# Reading a minibinder's interface with a GNAT acetyltransferase

Let's begin with a phenylalanine. It sits on a helix of our target, a GNAT acetyltransferase domain-containing protein from Anaerocolumna, between an edge strand and a run of charged side chains. Facing it is the sheet of an 83-residue minibinder. Every structure and binding effect here is a computed estimate, and nothing has been measured.

Our target: MVEGKFLRSEDGFSDSLKIRKKVFVEEMGFTVESVMDEWDSIAEHVIVYNEEHKIVAAGRLTLMDKQFWISQVAVLKEERGKYYGDFVVRMLVDRVFRNNGQEIWVKADENTFLFFAKIGFTAIENVPDEKEYKWVIMNLNKCNLFKKCGK

Our starting binder: MSIYRLEIVENEEEAEKVLLEAVDDALKEPDVHRFVQIVIEEDGDTVYITLEDGKANIITRRGGEEAEREEVDLEELRRRLRR

Modelled complex:
Amino acid sequence: MVEGKFLRSEDGFSDSLKIRKKVFVEEMGFTVESVMDEWDSIAEHVIVYNEEHKIVAAGRLTLMDKQFWISQVAVLKEERGKYYGDFVVRMLVDRVFRNNGQEIWVKADENTFLFFAKIGFTAIENVPDEKEYKWVIMNLNKCNLFKKCGK
Amino acid sequence: MSIYRLEIVENEEEAEKVLLEAVDDALKEPDVHRFVQIVIEEDGDTVYITLEDGKANIITRRGGEEAEREEVDLEELRRRLRR
Repeated sequence: MVEGKFLRSEDGFSDSLKIRKKVFVEEMGFTVESVMDEWDSIAEHVIVYNEEHKIVAAGRLTLMDKQFWISQVAVLKEERGKYYGDFVVRMLVDRVFRNNGQEIWVKADENTFLFFAKIGFTAIENVPDEKEYKWVIMNLNKCNLFKKCGK
Repeated sequence: MSIYRLEIVENEEEAEKVLLEAVDDALKEPDVHRFVQIVIEEDGDTVYITLEDGKANIITRRGGEEAEREEVDLEELRRRLRR
């Protein structure tokens, strides 16, 4: 049985950071400084265990200026293609909607755009792209997810 | 803290059996959030099901677009699956 949980604030977020470092630093070559930021101390962090009870995926939810943002979604290379990243994002979405949030934001690039789109995120018109990176701001609205959005 | 469980079904022939087991488990452990994802490879269709708070929310996507949604009580869903 695949299991996911939110890390308790008293336990910190070292388990999620470990997954981030394996993916973003060891695999992708980013610096250690680039995979942590000041939002980590106030964020909600999730981890996913595979059926062998090993931690294989992580993600993060922040509330910034009344907007919920998903970030730091990471899945170990050897564990990809098993829907663990999808599960991370859906757990975070469930947390937002359970707490009366109506929408959720992500930054996607060419490598992650289709992943978020398959979950139900849509690109936002009129959001400027950064010239050095092709980032797209994407949004998931509670109404769009459940088809029965009123106008 | 809240516990989440995921079941993935890539074999359509076993989908109802796996879903029935998940519904039975959800009724026994109502505090656990359960997600069931049924993947239909050839058509790009998926069925995504949440089992939470005594209810199932069933979302069907066709060609990657949301096509239909149903909400049903877990006990009613169990009756349907056992028929």

Each step mutates the current lead, the best binder so far.

## 1. E7R, R61W, E66N

Binder Glu7 rests on target Met1, Arg61 grazes target Ala117 and Lys118, and Glu66 lies against target Lys147. With these mutations, predicted binding goes down. Arg7 keeps Met1, and Trp61 packs on target residues 118 to 120, hydrogen-bonding to the Lys118 backbone. Asn66 lets go of Lys147, but the cause is unclear.

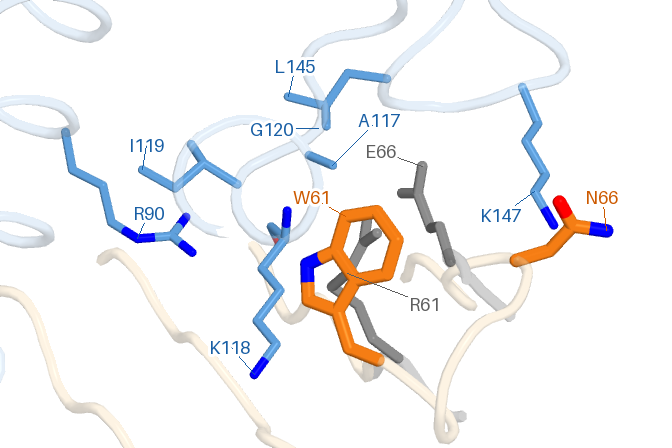
R61W and E66N near target Lys118 and Lys147, with old side chains gray, new ones orange and target residues blue. The close-ups each come from a single predicted structure, whose polar contacts are dashed; some don't hold up in repeat predictions, and the text doesn't count them.

## 2. R5N, E10I, Y48E, R69V

Binder Arg5 forms a salt bridge with target Glu3, while Glu10 brushes target Tyr83. Tyr48 and Arg69 lean on the target's Arg90 and Phe146. Predicted binding heads sharply downward. No reliable pose emerges, perhaps because several supports disappear together.

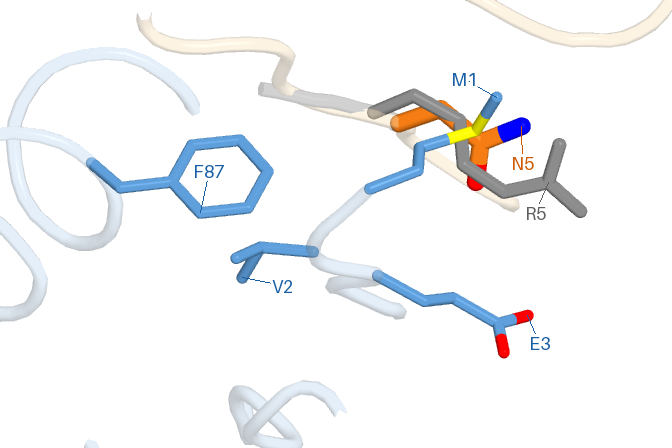
R5N beside target Met1, Val2 and Glu3.

## 3. T50S, I59L

Binder Thr50 has no lasting target contact, and Ile59 sits against target Phe146. In the prediction, this pair seems to hurt binding badly. Leu59 only skims target Leu145, and Ser50 stays clear of the target. Such modest contact changes hardly explain the drop.

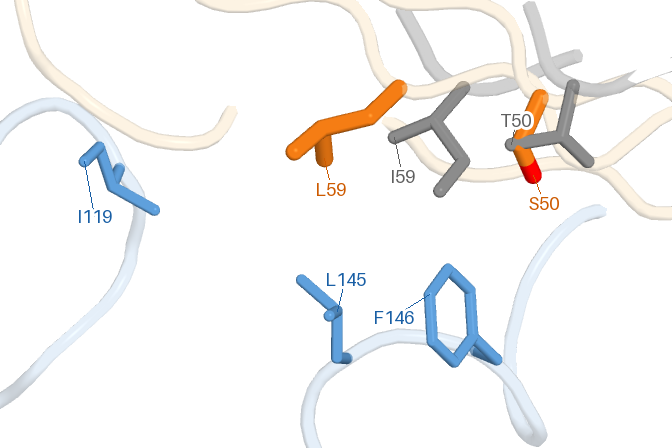
I59L and T50S, with target Ile119, Leu145 and Phe146.

## 4. L6V, I59S, E68Y

Binder Leu6 pairs its backbone with target Val2 and touches that central phenylalanine, Phe87. Ile59 meets target Phe146, and Glu68 grazes target Lys147. Predicted affinity is greatly reduced. The binder shifts, and none of the new residues holds a contact. Shrinking hydrophobic side chains at opposite ends of the site may unseat it.

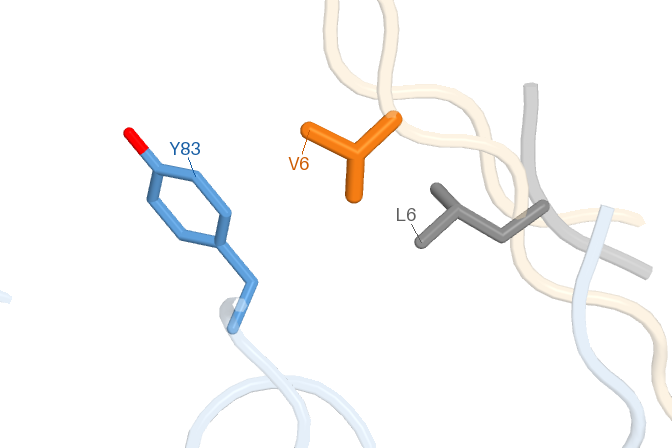
L6V and target Tyr83, with the old binder laid onto the new pose.

## 5. Y4L, L6M, I8L

Binder Tyr4 pairs its backbone with target Gly4, nestles among target Phe6, Phe87 and Met91, and hydrogen-bonds to target Asp94. Along the same strand, Leu6 meets the target's Val2 and Phe87, and Ile8 its Tyr83. Grafting in these mutations greatly loosens the modelled grip. The placement becomes uncertain, suggesting that hydrophobicity without the matching shape is insufficient.

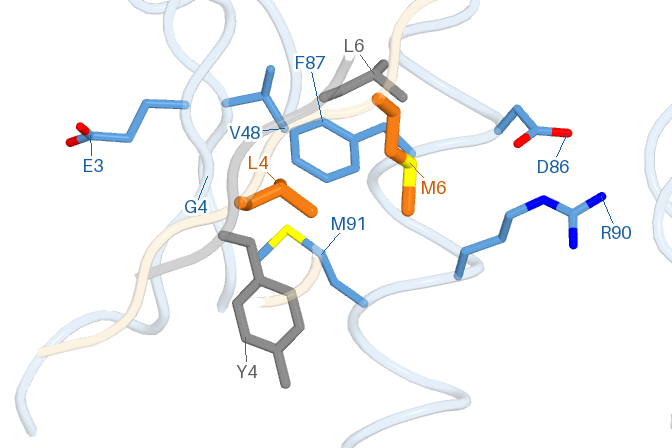
Y4L and L6M near target Gly4, Phe87 and Met91, with the variant laid onto the earlier pose.

## 6. E7D, E52R, E66H

Binder Glu7 and Glu66 touch target Met1 and Lys147. Glu52 forms a salt bridge with target Arg98 but also sits near the like-charged Asp94. Against the current lead, predicted binding is about equivalent, so we keep the lead. Asp7 loses Met1, His66 retains Lys147, and Arg52 now faces Arg98's positive charge. A new hydrogen bond from binder His33 to Asp94 may compensate.

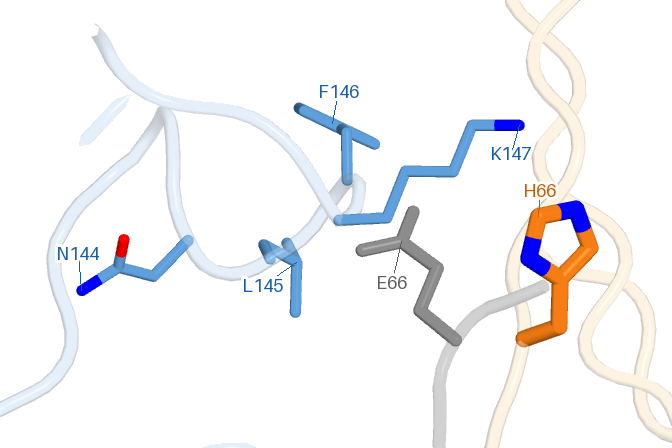
E66H beside target Phe146 and Lys147.

## 7. E10D, E66A, E68L

Binder Glu10 and Glu68 lightly touch target Tyr83 and Lys147, and Glu66 packs on that same lysine. Predicted binding stays put, as does our lead. Ala66 still reaches Lys147, while Asp10 and Leu68 lose contact. These peripheral acids probably contribute little.

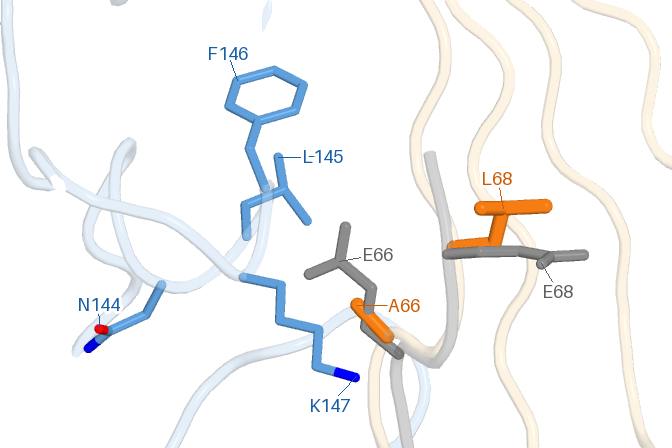
E66A and E68L near target Lys147.

## 8. Y4Q, H33D, Q37R, R69W

Binder Tyr4 occupies its hydrophobic patch, and His33 hydrogen-bonds to target Arg98. Gln37 and Arg69 rest on target Tyr83 and Phe146. The direction of predicted binding is steeply downward. No dependable complex forms. Polar glutamine plausibly suits Tyr4's patch poorly, though any of these mutations could contribute.

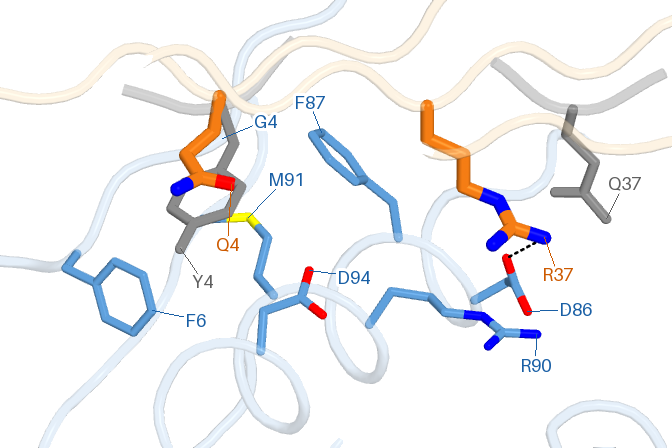
Y4Q and Q37R near target Phe87, Arg90 and Asp94.

## 9. Y4G, R5Q, R34K, E66K

Again we start from binder Tyr4 in its patch and Arg5 paired with target Glu3. Arg34 grazes target Met1, and Glu66 meets target Lys147. The set seems to hurt modelled binding. Gly4 keeps the backbone pairing but loses the ring's contacts, a likely cost. Gln5 retains only Met1, Lys34 disengages, and Lys66 adds target Phe146.

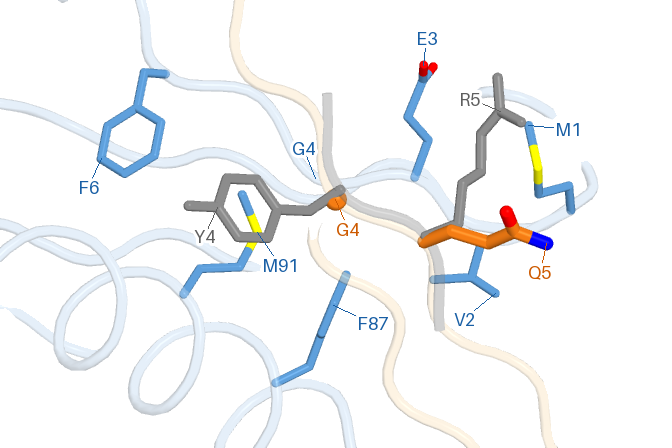
Y4G and R5Q along target Met1 to Gly4.

## 10. I59L, E66F

Binder Ile59 and Glu66 lie against target Phe146 and Lys147. Expected affinity is essentially unchanged, and the lead stands. Leu59 keeps Phe146, while Phe66 turns to target Ile119 and Leu145. Leucine can apparently fit here, which casts suspicion on T50S in step 3.

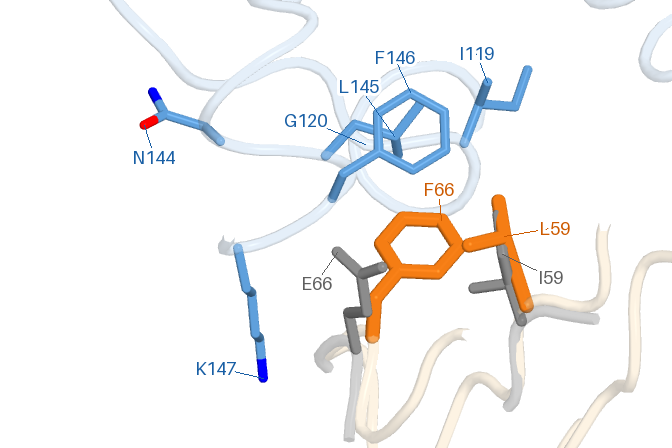
E66F and I59L near target Ile119, Leu145 and Phe146.

## 11. S2E, F35N

Binder Ser2 only skims target Gly4, Lys5 and Phe6. Phe35 packs against the target helix at Phe87, Arg90 and Met91. Adding this pair greatly tightens the predicted grip, and we have a new lead.

Glu2 forms salt bridges with target Arg95 and Arg98, while Asn35 just brushes target Asp94. Elsewhere, binder Leu6 gains target Tyr83 and Tyr84, His33 bonds to Asp94, and Arg5 loses its salt bridge. An acid meeting neighbouring arginines is the likeliest explanation, though neither mutation is tested alone.

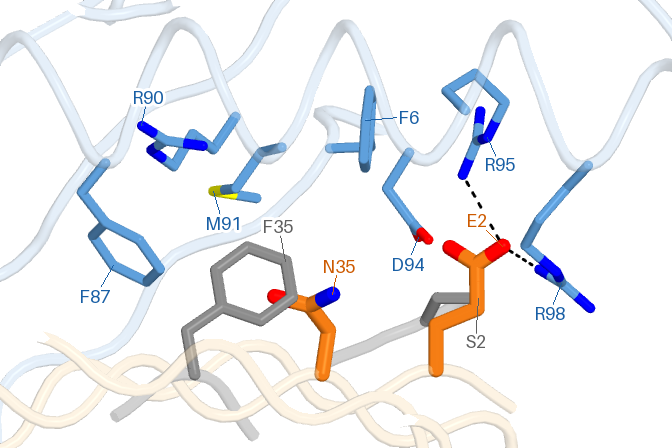
S2E and F35N near target Phe87, Arg95 and Arg98.

## 12. Y4F, I8M, Q37V

Binder Tyr4 hydrogen-bonds to target Asp94, Ile8 touches target Tyr83, and Gln37 now hydrogen-bonds to target Asp86. Compared with the current lead, predicted binding is much weaker. Phe4 and Met8 preserve the packing, and Val37 meets target Phe87. The bonds from positions 4 and 37 to the aspartates are gone, so those polar tips may matter.

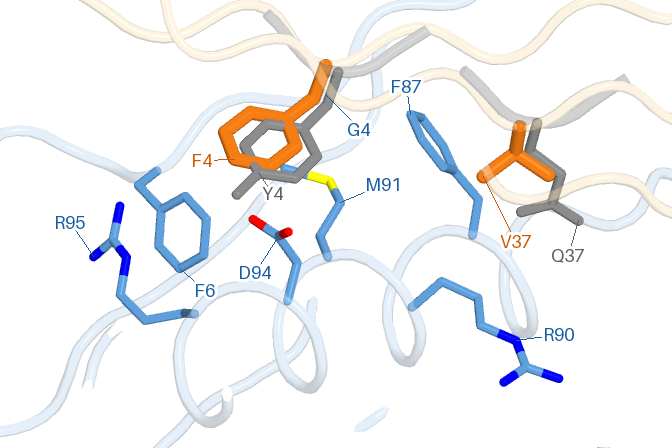
Y4F and Q37V near target Phe87 and Asp94.

## 13. V32T, T46M, I59L

Binder Val32 and Thr46 make no sustained target contact, and Ile59 rests on target Phe146. Predicted binding goes up, and all three mutations carry forward. Met46 reaches target Tyr83, Leu59 lightly touches target Leu145 and Phe146, and Thr32 remains out of contact. Methionine's longer reach might help, but we cannot separate the effects.

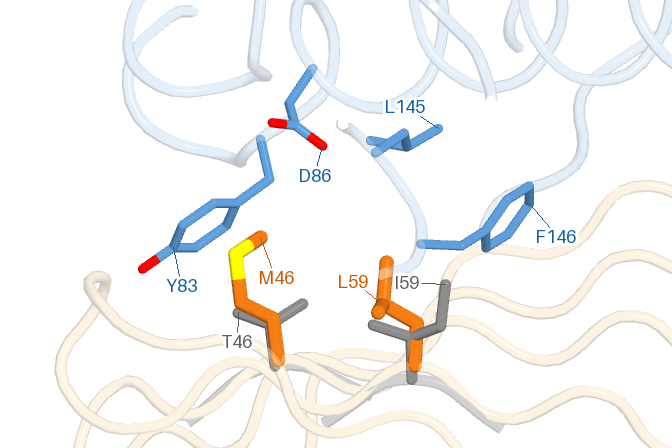
I59L and T46M, with target Tyr83, Leu145 and Phe146.

## 14. E16R, A67P

Neither binder Glu16, on a helix, nor Ala67, on the fifth strand, steadily touches the target. Predicted binding moves in neither direction, so the lead stays. Pro67 grazes target Lys147 and Arg16 stays away, probably leaving the interface much as it was.

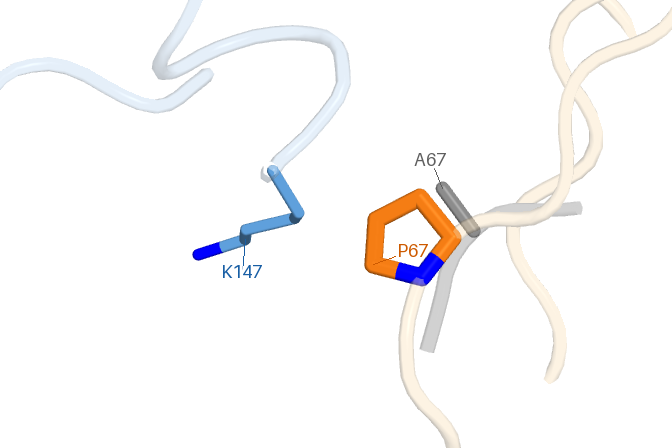
A67P beside target Lys147.

## 15. E2Q, Y4Q, L6F, R69E

Binder Glu2 engages the target's arginines, Tyr4 and Leu6 pair with its edge strand, and Arg69 leans on its Phe146. This combination seems very damaging to predicted binding. The binder finds no convincing position. Removing Glu2's charge while reshaping both strand residues may be too much.

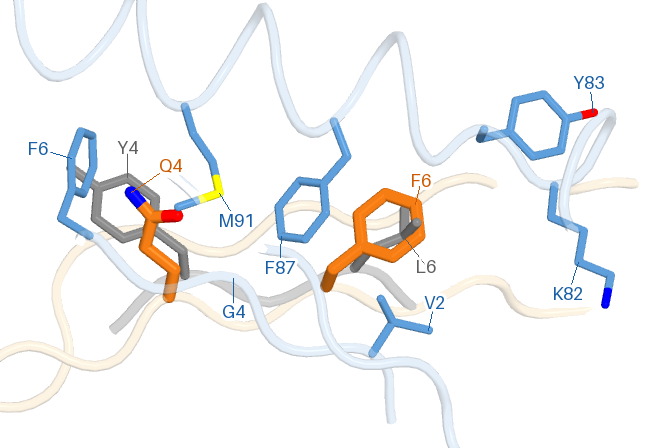
Y4Q and L6F near target Val2, Gly4 and Phe87, with the variant laid onto the earlier pose.

## 16. E7K, N35F, V36Y, Y48F

Binder Glu7 and Asn35 graze target Met1 and Asp94, and Val36 has no stable contact. Tyr48 packs against and hydrogen-bonds to target Arg90. Predicted affinity improves, making this the current lead.

Lys7 and Tyr36 both settle on Met1. Phe48 keeps Arg90 without the hydrogen bond, and the restored Phe35 covers target Phe87, Arg90 and Asp94. Broader packing probably helps, which also suggests that step 11 owed more to Glu2 than to Asn35.

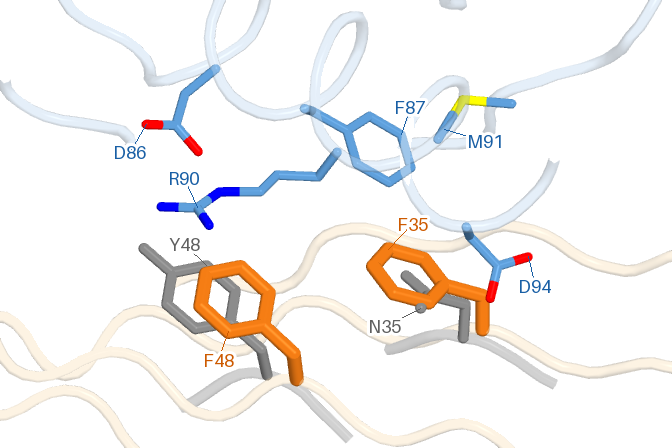
N35F and Y48F near target Phe87, Arg90 and Asp94.

## 17. T32V, M46E, L59I, A67P

Binder Thr32 is out of contact, Met46 touches target Tyr83, Leu59 packs on target Leu145 and Phe146, and Ala67 skims Leu145 and Lys147. These mutations leave the modelled grip about unchanged, and we keep the lead. Glu46 approaches the like-charged target Asp86, Ile59 retains Phe146, Pro67 brushes the target's tail, and Val32 stays clear. So none of step 13's residues looks indispensable here.

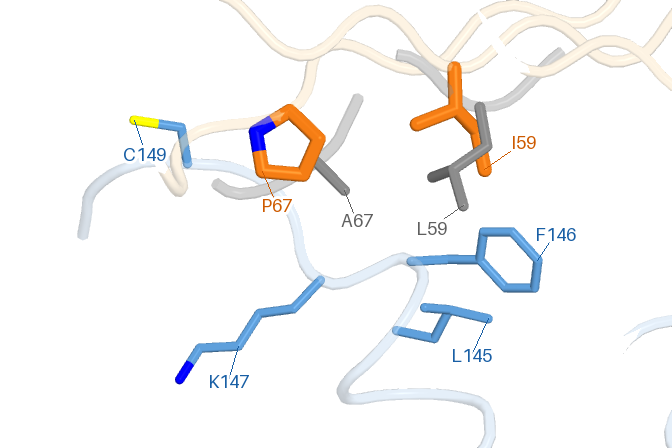
A67P and L59I near target Leu145, Phe146 and Lys147.

## 18. I8F, H33Y

Binder Ile8 rests on target Tyr83, and His33 hydrogen-bonds to target Asp94 and Arg98. Beside the current lead, this variant is predicted to bind far more weakly. Phe8 adds target Lys82, but Tyr33 loses contact. Binder Glu2 also loses Arg98, which binder Arg34 now approaches with a like charge. The disrupted polar network is a plausible cause.

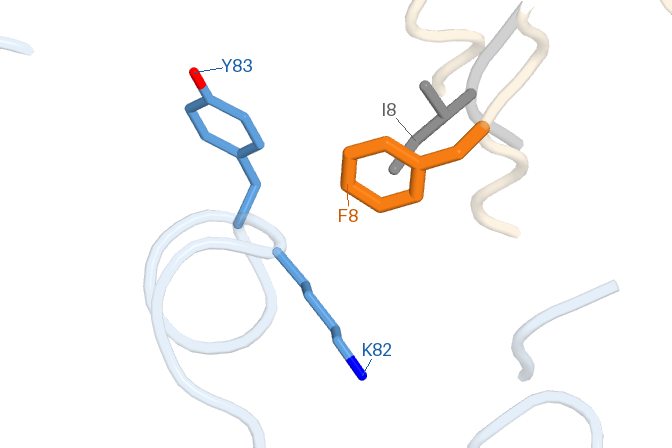
I8F beside target Lys82 and Tyr83.

## What this target wants

The best design comes from step 16, with a confidently modelled interface and far better predicted binding than the start. It carries S2E, E7K, V32T, V36Y, T46M, Y48F and I59L.

Our final binder: MEIYRLKIVENEEEAEKVLLEAVDDALKEPDTHRFYQIVIEEDGDMVFITLEDGKANILTRRGGEEAEREEVDLEELRRRLRR

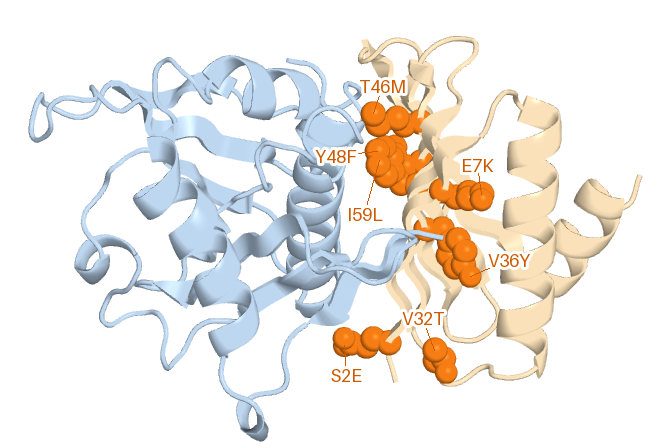
The final complex, with the target pale blue, the binder pale orange and side chains that differ from the start as orange spheres.

The predictions favor a binder strand paired with target Val2 and Gly4. On it, they favor an acid at position 2 for target Arg95 and Arg98, and Tyr4, with its ring on the hydrophobic patch and its hydroxyl toward target Asp94. Leu6 and Ile8 supply aliphatic packing around target Phe87 and Tyr83.

Next door, they favor the polar binder residues His33, for target Asp94 and Arg98, and Gln37, for target Asp86. Aromatic rings at binder positions 35 and 48 suit target Arg90, Lys7 and Tyr36 cover target Met1, and leucine or isoleucine at 59 meets target Phe146. Peripheral positions 66 and 67 appear more forgiving.

Be wary of replacing binder Tyr4, Leu6, Ile8, His33, Gln37 or Arg69. Every variant that does so loses predicted binding, even with conservative swaps, although those mutations always arrive in groups and their individual costs remain uncertain.